The target is the YchJ-like middle NTF2-like domain-containing protein.

Target sequence: MVACPCGSVREYEACCGRYISGEPAPDPVTLMRARYTAFTRGDLDFIERTCTDDGKSSLDRFEMERSLPKTTFLGFELREATEEPERDTGSVTFAFRYRFQDKEFTQVEIANFRRVDGIWLFNDSVVNPKPATIRVESIGRNEPCPCGSGKKYKKCCGANA

Starting binder: QPLIYYLFGVRNNKAILALSQKMRAVIEEFAEEQGPEILEIGYDYLLGSELYADSAEELMSMPEEEITEELLEEYAEEFREDFREELASQ

The predicted pose of the binder on its target:
């Protein structure tokens, strides 16, 4: 049996495989783990059917069908989770790593979930959130280097343009 | 960041989808002029495009009411210039 990609250390069939096969996830954390696992397996049908209507209307299957075969998922890490059961909402903060075009990236998300008719569904998320008090000059994401128009600066190192 | 973050849904995702569709239409225009092989070149280029990724990040941080068709067209035109330069370098 194969270890579950979500990092729970359980076997896939006893972990995310249950929910991918049709069992409703009992909470947002379980659903997010299953959705991550589904992405690693290219199961876009699961991704779509576990979205709210709002979430479904924003999916780009064309892009995902092209990007997923070129993506290597390197791990998933749960960071925080909260629920407001009386409002049928939940939130999960997580990170995952991936390799794309020979580069490795870490992506952090705060994912929002709604419970609809007793079923938890993914609604939307905030990707790579910045700390609230970071004073970022807003002139277009050009903080990297003022010598160019929003170009990352590695060698500029704030040296300047 | 690459486009991978769209796999999990993001704020203003509908606007980002619309932008992606406009950029794909740009690629298709070049393919009509230069041949169908441009489609795969363009779609792969778009997938790793820093310009597209940066535009999407800007849309994610905007109030929804500030996202207009004209703004999306401006981003798509920037991509047109960028892709034209990419094709010329091949």
């Amino acid at each position: 049996m194969v270890a579950c990609p979500c990092g729970s250390v359980r076997e896939y069939e006893a972990c995310c495989g249950r929910y991918i096969s049709g069992e409703p996830a009992p909470d947002p954390v379980t659903l997010m783990r299953a959705r991550y696992t589904a992405f690693t397996r290219g199961d876009l049908d699961f991704i779509e059917r576990t979205c709210t209507d709002d979430g479904k209307s924003s999916l780009d299957r064309f892009e995902m069908e092209r990007s997923l075969p070129k993506t290597t998922f390197l791990g998933f890490e749960l960071r925080e989770a909260t629920e407001e059961p009386e409002r049928d909402t939940g939130s999960v903060t997580f990170a995952f790593r991936y390799r794309f075009q020979d580069k490795e990236f870490t992506q952090v998300e705060i994912a929002n979930f709604r419970r609809v008719d007793g079923i938890w569904l993914f609604n939307d998320s905030v990707v790579n959130p910045k700390p609230a008090t970071i004073r970022v000059e807003s002139i277009g994401r050009n903080e990297p280097c003022p010598c160019g128009s929003g170009k990352k600066y590695k060698k500029c190192c704030g040296a300047n343009a | 960041q690459p486009l991978i973050y769209y796999l999990f849904g993001v704020r203003n995702n509908k606007a980002i989808l619309a932008l992606s569709q406009k950029m794909r239409a740009v690629i298709e225009e070049f393919a009509e002029e230069q041949g169908p092989e441009i489609l795969e070149i363009g779609y792969d280029y778009l997938l790793g495009s820093e310009l597209y990724a940066d535009s999407a990040e800007e849309l994610m941080s905007m109030p929804e009411e500030e996202i207009t068709e004209e703004l999306l067209e401006e981003y798509a035109e920037e991509f047109r210039e960028d892709f034209r330069e990419e094709l010329a370098s091949q």

All structures and outcomes here are computed predictions, and none has been tested by experiment.

The first design carries Y52K, in helix 3 of the binder, and predicted affinity increases greatly over the start. The tyrosine only grazes the target's E63, whereas the lysine forms a salt bridge with it. A flexible, positively charged side chain is a natural partner for a glutamate, and this pairing probably drives the gain, although the binder also shifts and gives up some packing by its I4, L7 and F8. This design becomes the reference, meaning the best so far, on which new mutations are made and against which they are judged.

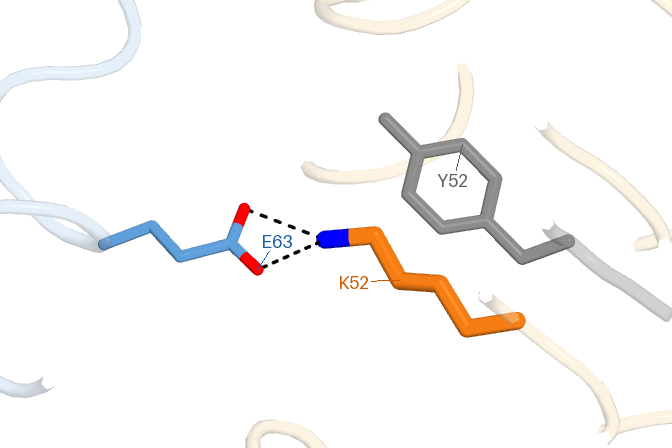
Y52K, with the old side chain in gray, the new one in orange and the target's E63 in blue. In every panel, a dashed line is a polar contact in that particular model; the text follows the consensus of the predictions, so the two can differ.

Y6F, in the binder's N-terminal loop, leaves predicted affinity about the same. The tyrosine rests against the target's S67, while phenylalanine, the same ring without a hydroxyl, finds no lasting partner. The binder's F8 also loses contact with the target's F122. Neither loss appears costly here, and the reference keeps Y6.

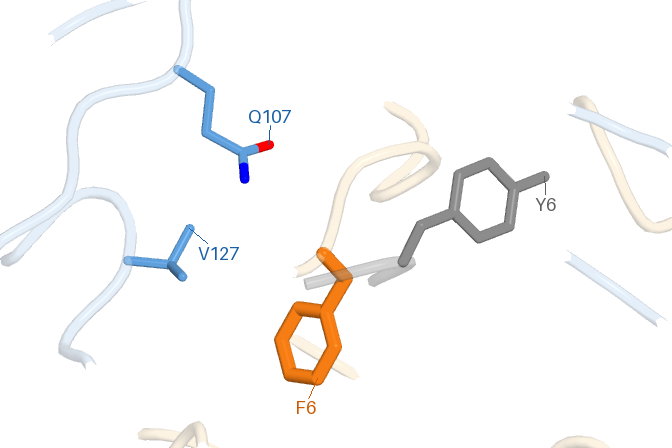
Y6F near the target's Q107 and V127, with the old binder superimposed on the new pose.

With M60Y in helix 3, predicted affinity is essentially unchanged. The methionine has no consistent contact with the target. The tyrosine reaches the target's V127, lying against it and hydrogen bonding to its backbone. An added hydrogen bond need not be a net gain, since both partners must give up bonds to water to form it. The reference stays as it is.

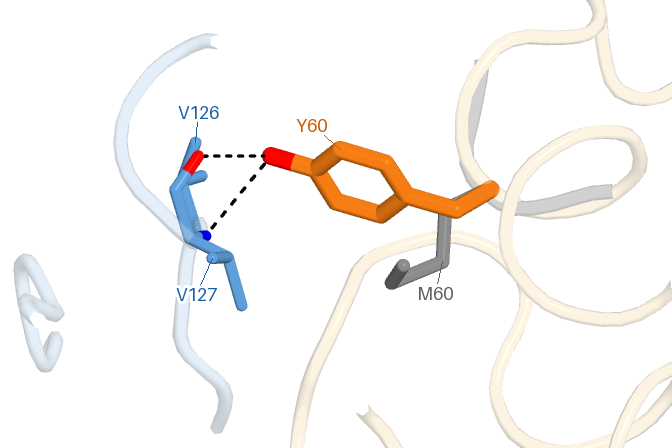
M60Y beside the target's V126 and V127, with the old binder overlaid on the new pose.

N13G removes a side chain from helix 1, and predicted affinity increases. The asparagine sits against the target's S58 and hydrogen bonds to it. Glycine hardly reaches that serine, but the neighbouring binder residue, K14, now meets the target's S57. Glycine usually destabilizes a helix, so the gain suggests that room matters here: without the side chain, the helix may settle more comfortably against the target. N13G joins Y52K in the reference.

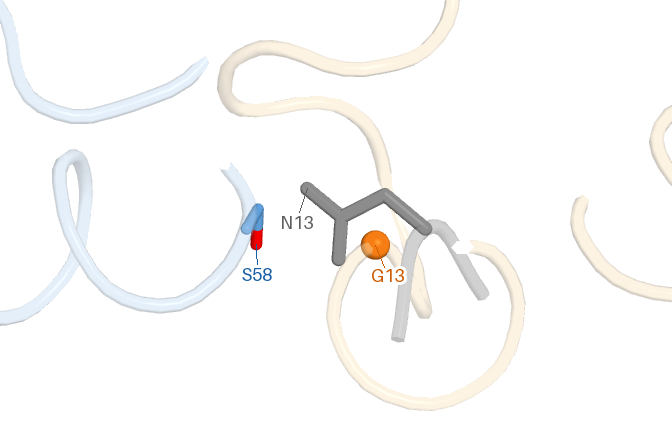
N13G and the target's S58.

The next design combines Y5F in the N-terminal loop with E50G and D54L in helix 3, and predicted affinity holds steady. The binder's Y5 hydrogen bonds to the target's T71 and lies against T71, F73 and Y98. In a shifted pose, F5 contacts the target's S67 and F100 instead. Neither of the two acidic residues has a stable partner on the target, while their replacements come within reach, G50 brushing the target's A159 and L54 leaning on its K154. Gains and losses may cancel, but the individual effects cannot be separated, and none of these mutations is kept.

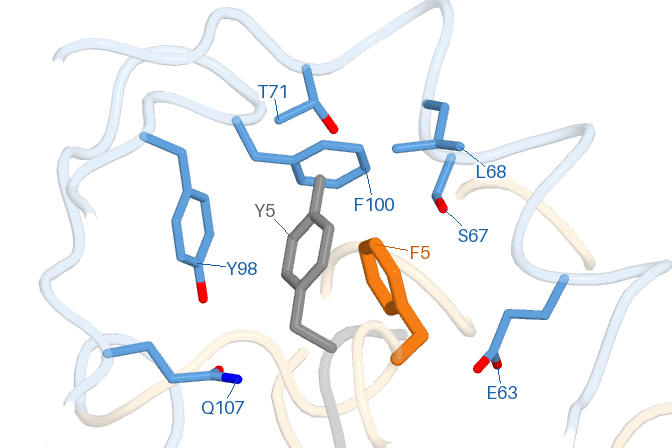
Y5F among target residues including S67, T71, Y98 and F100.

Predicted affinity decreases with R24H, in helix 1. The arginine forms a salt bridge with the target's D60 and lies against its F62. Histidine keeps the F62 contact and hydrogen bonds to the target's E63, but it is shorter and mostly uncharged at neutral pH, and the salt bridge disappears. The binder also moves, trading several contacts elsewhere. Loss of the charge pair is the likeliest cause, and the reference retains R24.

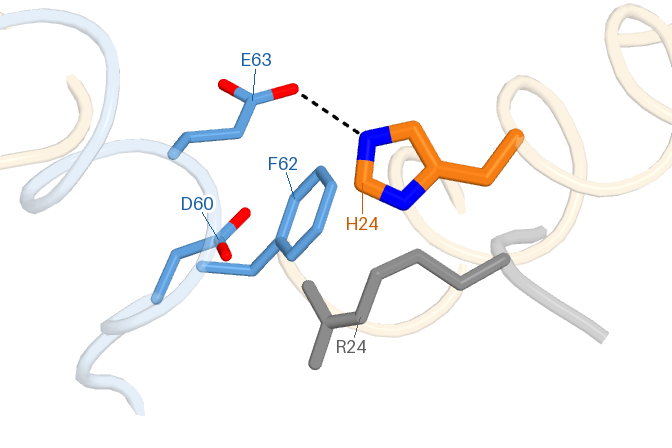
R24H with the target's D60, F62 and E63.

Q1V, at the binder's N-terminus, makes no appreciable difference to predicted affinity. Glutamine hydrogen bonds to the target's Y98 and Q107 and rests on its F105. Valine has no polar side-chain group and only skims F105. As the pose adjusts, however, the binder's L3, Y5 and L7 pick up contacts with the target's F100, V127 and M64, respectively, which may compensate. Q1 stays.

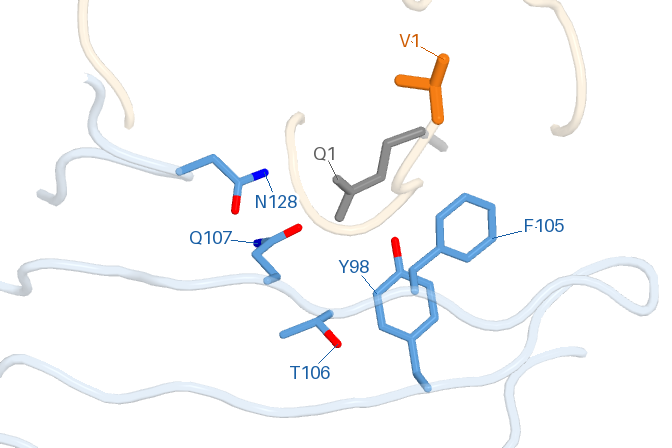
Q1V near the target's Y98, F105 and Q107.

Another design makes I4R and G9A in the N-terminal loop together with M60Y in helix 3. Predicted affinity increases. The binder's I4 lies against the target's E63 and S67, whereas R4, in a shifted pose, contacts the target's V127 and uses its own backbone to hydrogen bond to Q107. A9 keeps the backbone-to-backbone hydrogen bond that glycine makes with the target's S125, adds further backbone bonding to that residue, and touches the target's G55. Y60 again bonds to the backbone of the target's V127. Elsewhere, the binder's L3 settles against the target's S67, Y98 and F100.

The loop seems to fit better along the target's strands, but no single mutation can be credited. M60Y alone is neutral in an earlier reference, which points toward the loop mutations or a joint effect. All three are carried into the new reference.

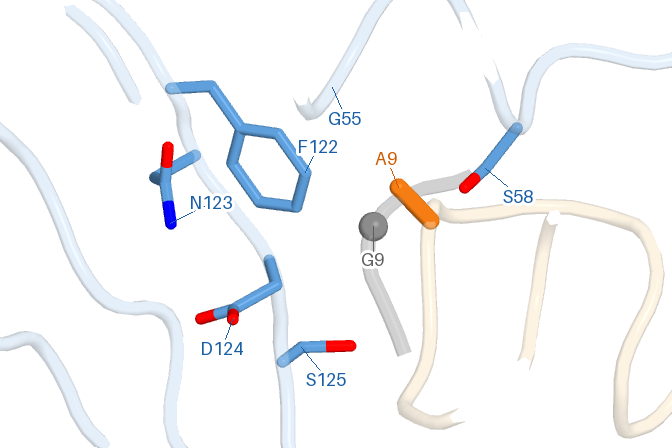
G9A with nearby target residues, including G55, D124 and S125.

S20K, in helix 1, gives about the same predicted affinity as this reference. The serine hydrogen bonds to the target's D60, and the lysine extends along both D60 and E63, forming salt bridges with them. The binder's R24 and K52 already pair with these acidic residues, so another positive charge may have little to add. The mutation is not retained.

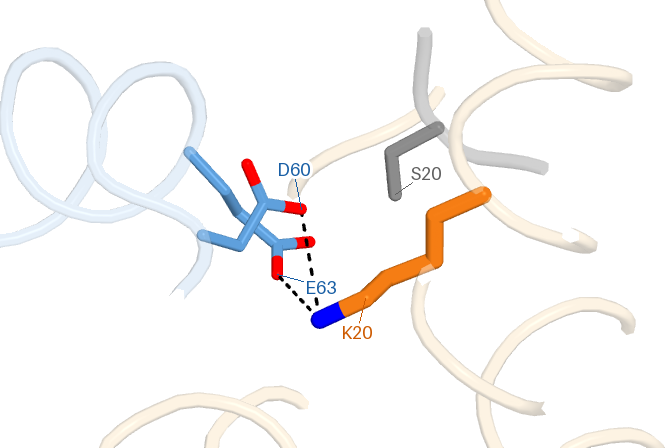
S20K beside the target's D60 and E63.

When helix 1 carries R24I, predicted affinity decreases sharply. Isoleucine preserves the contact with the target's F62 but cannot form the salt bridge to D60. The binder's K14 and L17 also lose contacts with the target's S58, and its A9 loses some bonding to the target's S125. Histidine and isoleucine both touch F62 and both fall short of arginine, which suggests that packing is not enough at this position without the charge. R24 remains.

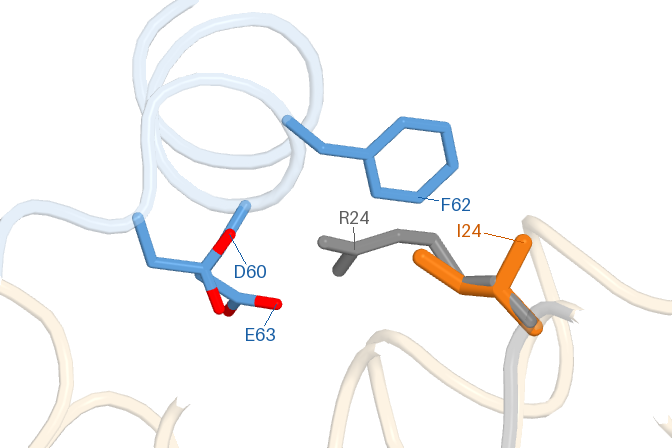
R24I and the target's D60, F62 and E63.

R4Y, in the N-terminal loop, has little effect on predicted affinity. Tyrosine keeps the contact with the target's V127 and lies against Q107, in place of the backbone hydrogen bond that arginine makes to it. The positive charge at position 4 therefore seems dispensable, with another large side chain serving about as well. The reference keeps R4.

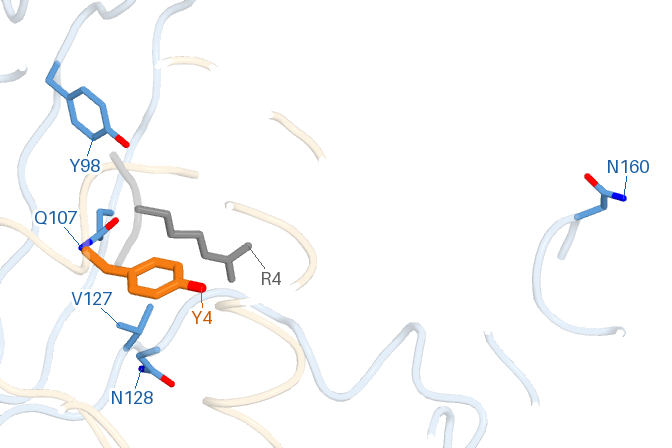
R4Y among target residues including Y98, Q107 and V127.

Predicted affinity stays level with S61E, in helix 3. Neither serine nor glutamate makes a persistent contact with the target, so the new charge presumably has little to act on across the interface. S61 is retained.

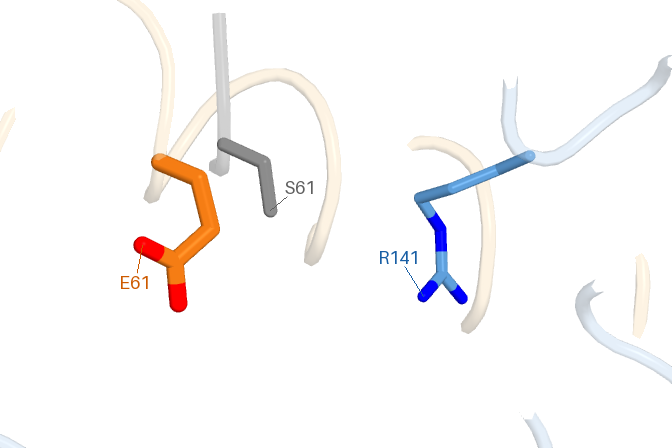
S61E and the target's R141.

L17D, in helix 1, brings a large decrease in predicted affinity. The leucine covers the target's S58, L59 and D60. Aspartate keeps only the D60 contact, placing one negative charge beside another, and the binder's K14 loses its backbone hydrogen bond to the target's S58. Repulsion and lost nonpolar packing probably both contribute, though this mutation cannot tell them apart. The reference keeps its leucine.

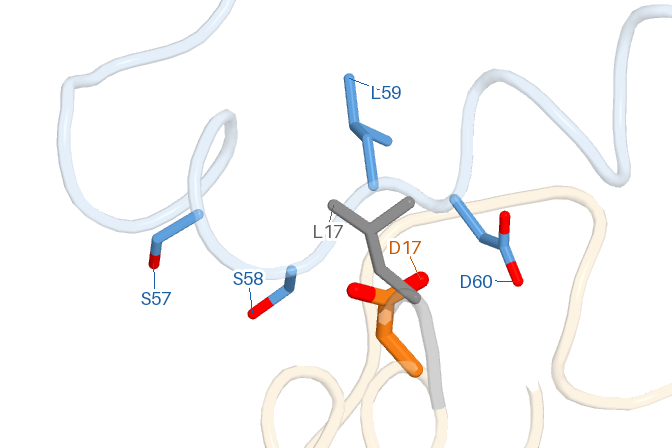
L17D alongside the target's S57, S58, L59 and D60.

G13T puts a side chain back at position 13 of helix 1, and predicted affinity decreases steeply. Threonine presses on the target's S58, which glycine scarcely meets, while the binder's K14 loses both its contact with the target's S57 and its backbone hydrogen bond to S58. Asparagine and threonine each make more contact than glycine, yet each fares worse. A plausible reading is that either side chain acts as a wedge, holding K14 away from the target. G13 stays.

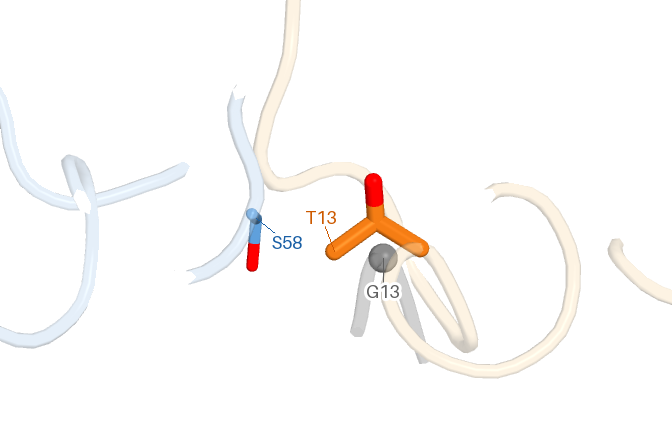
G13T next to the target's S58.

E40K reverses a charge in helix 2, with no real change in predicted affinity. The glutamate forms a salt bridge with the target's R66, and the lysine makes only glancing contact with it. The binder's D44 also pairs with R66, which may cushion the loss, and a flexible lysine can turn away from a like charge. The reference is unchanged.

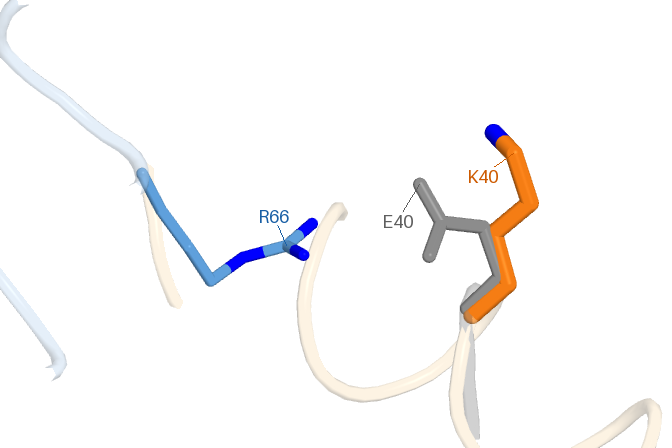
E40K and the target's R66.

With L47Y in helix 2, predicted affinity decreases. The leucine nestles among the target's R66, S67, K70 and F100, while the tyrosine lies against F62, E63 and R66. The binder's G48 gains a backbone hydrogen bond to the target's Q101, but its L3 parts from the target's S67 and F100, and its R4 from V127. The ring apparently does not fit where leucine sits, and the disturbance spreads to the N-terminal loop. L47 is kept.

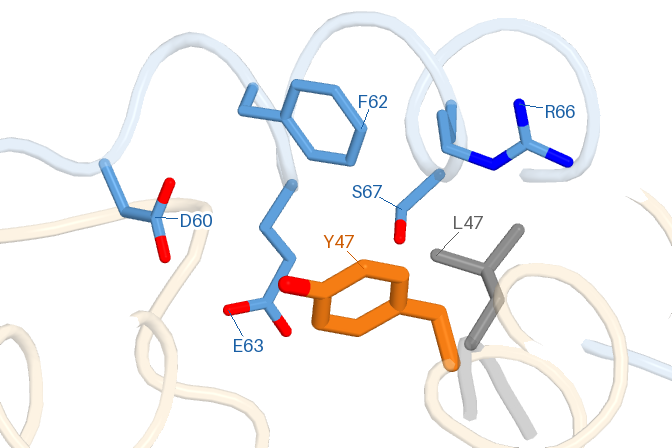
L47Y near the target's F62, E63, R66 and S67, with the old binder superimposed on the new pose.

L47F, at the same position, decreases predicted affinity greatly. Like tyrosine, phenylalanine gives up the target's S67, K70 and F100 for F62 and E63, while staying against R66. The binder shifts, its L3 again leaves the target's S67 and F100, and its R4 loses the backbone hydrogen bond to the target's Q107. Since both aromatic residues do worse than leucine, the likely problem is the bulky, rigid ring rather than tyrosine's hydroxyl. The reference again keeps L47.

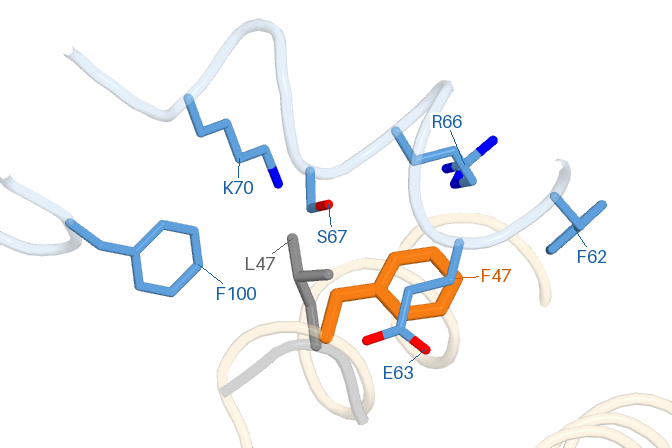
L47F with the target's F62, E63, R66, S67, K70 and F100.

The best design overall carries I4R, G9A, N13G, Y52K and M60Y. Its predicted affinity is far higher than that of the start, and its interface is modelled with confidence.

Its sequence is: QPLRYYLFAVRNGKAILALSQKMRAVIEEFAEEQGPEILEIGYDYLLGSELKADSAEELYSMPEEEITEELLEEYAEEFREDFREELASQ

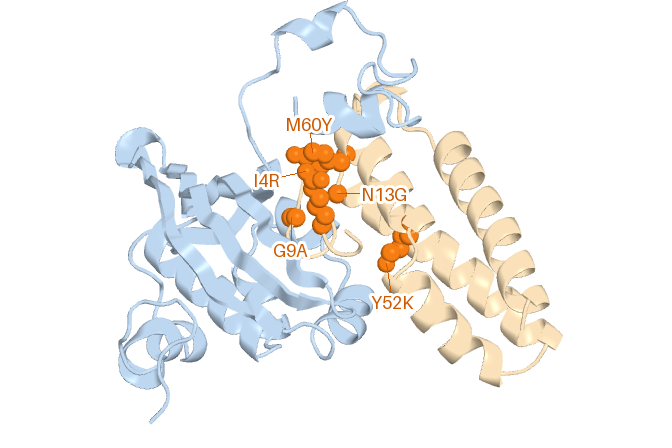
The whole final complex, with the target in pale blue, the binder in pale orange and the side chains that differ from the start as orange spheres.

Against this target, the predictions favor a binder that fits closely along the target's S57 to E63 and complements its acidic residues. That means arginine at binder position 24 for the target's D60, and lysine at 52 for its E63. On helix 1 they also favor a nonpolar leucine at 17 to cover the target's S58 to D60, and glycine at 13, which seems to let the binder's K14 approach. On helix 2, leucine at 47 suits the site formed by the target's R66, S67, K70 and F100.

The binder's N-terminal loop supplies much of the remaining modelled interface. Its L3 lies against the target's Y98 and F100, and its F8 sits among the target's M32, F39, F94, F96 and F122, although neither position is varied here. Alanine at 9, with its backbone bonded to the target's S125, is favored as part of a combination with R4 and Y60. Binder positions 1, 4, 6, 20, 40 and 61 tolerate the single mutations that are tried there.

The predictions disfavor removing the positive charge at 24, placing an acidic residue at 17, filling position 13 with asparagine or threonine, and putting an aromatic ring at 47.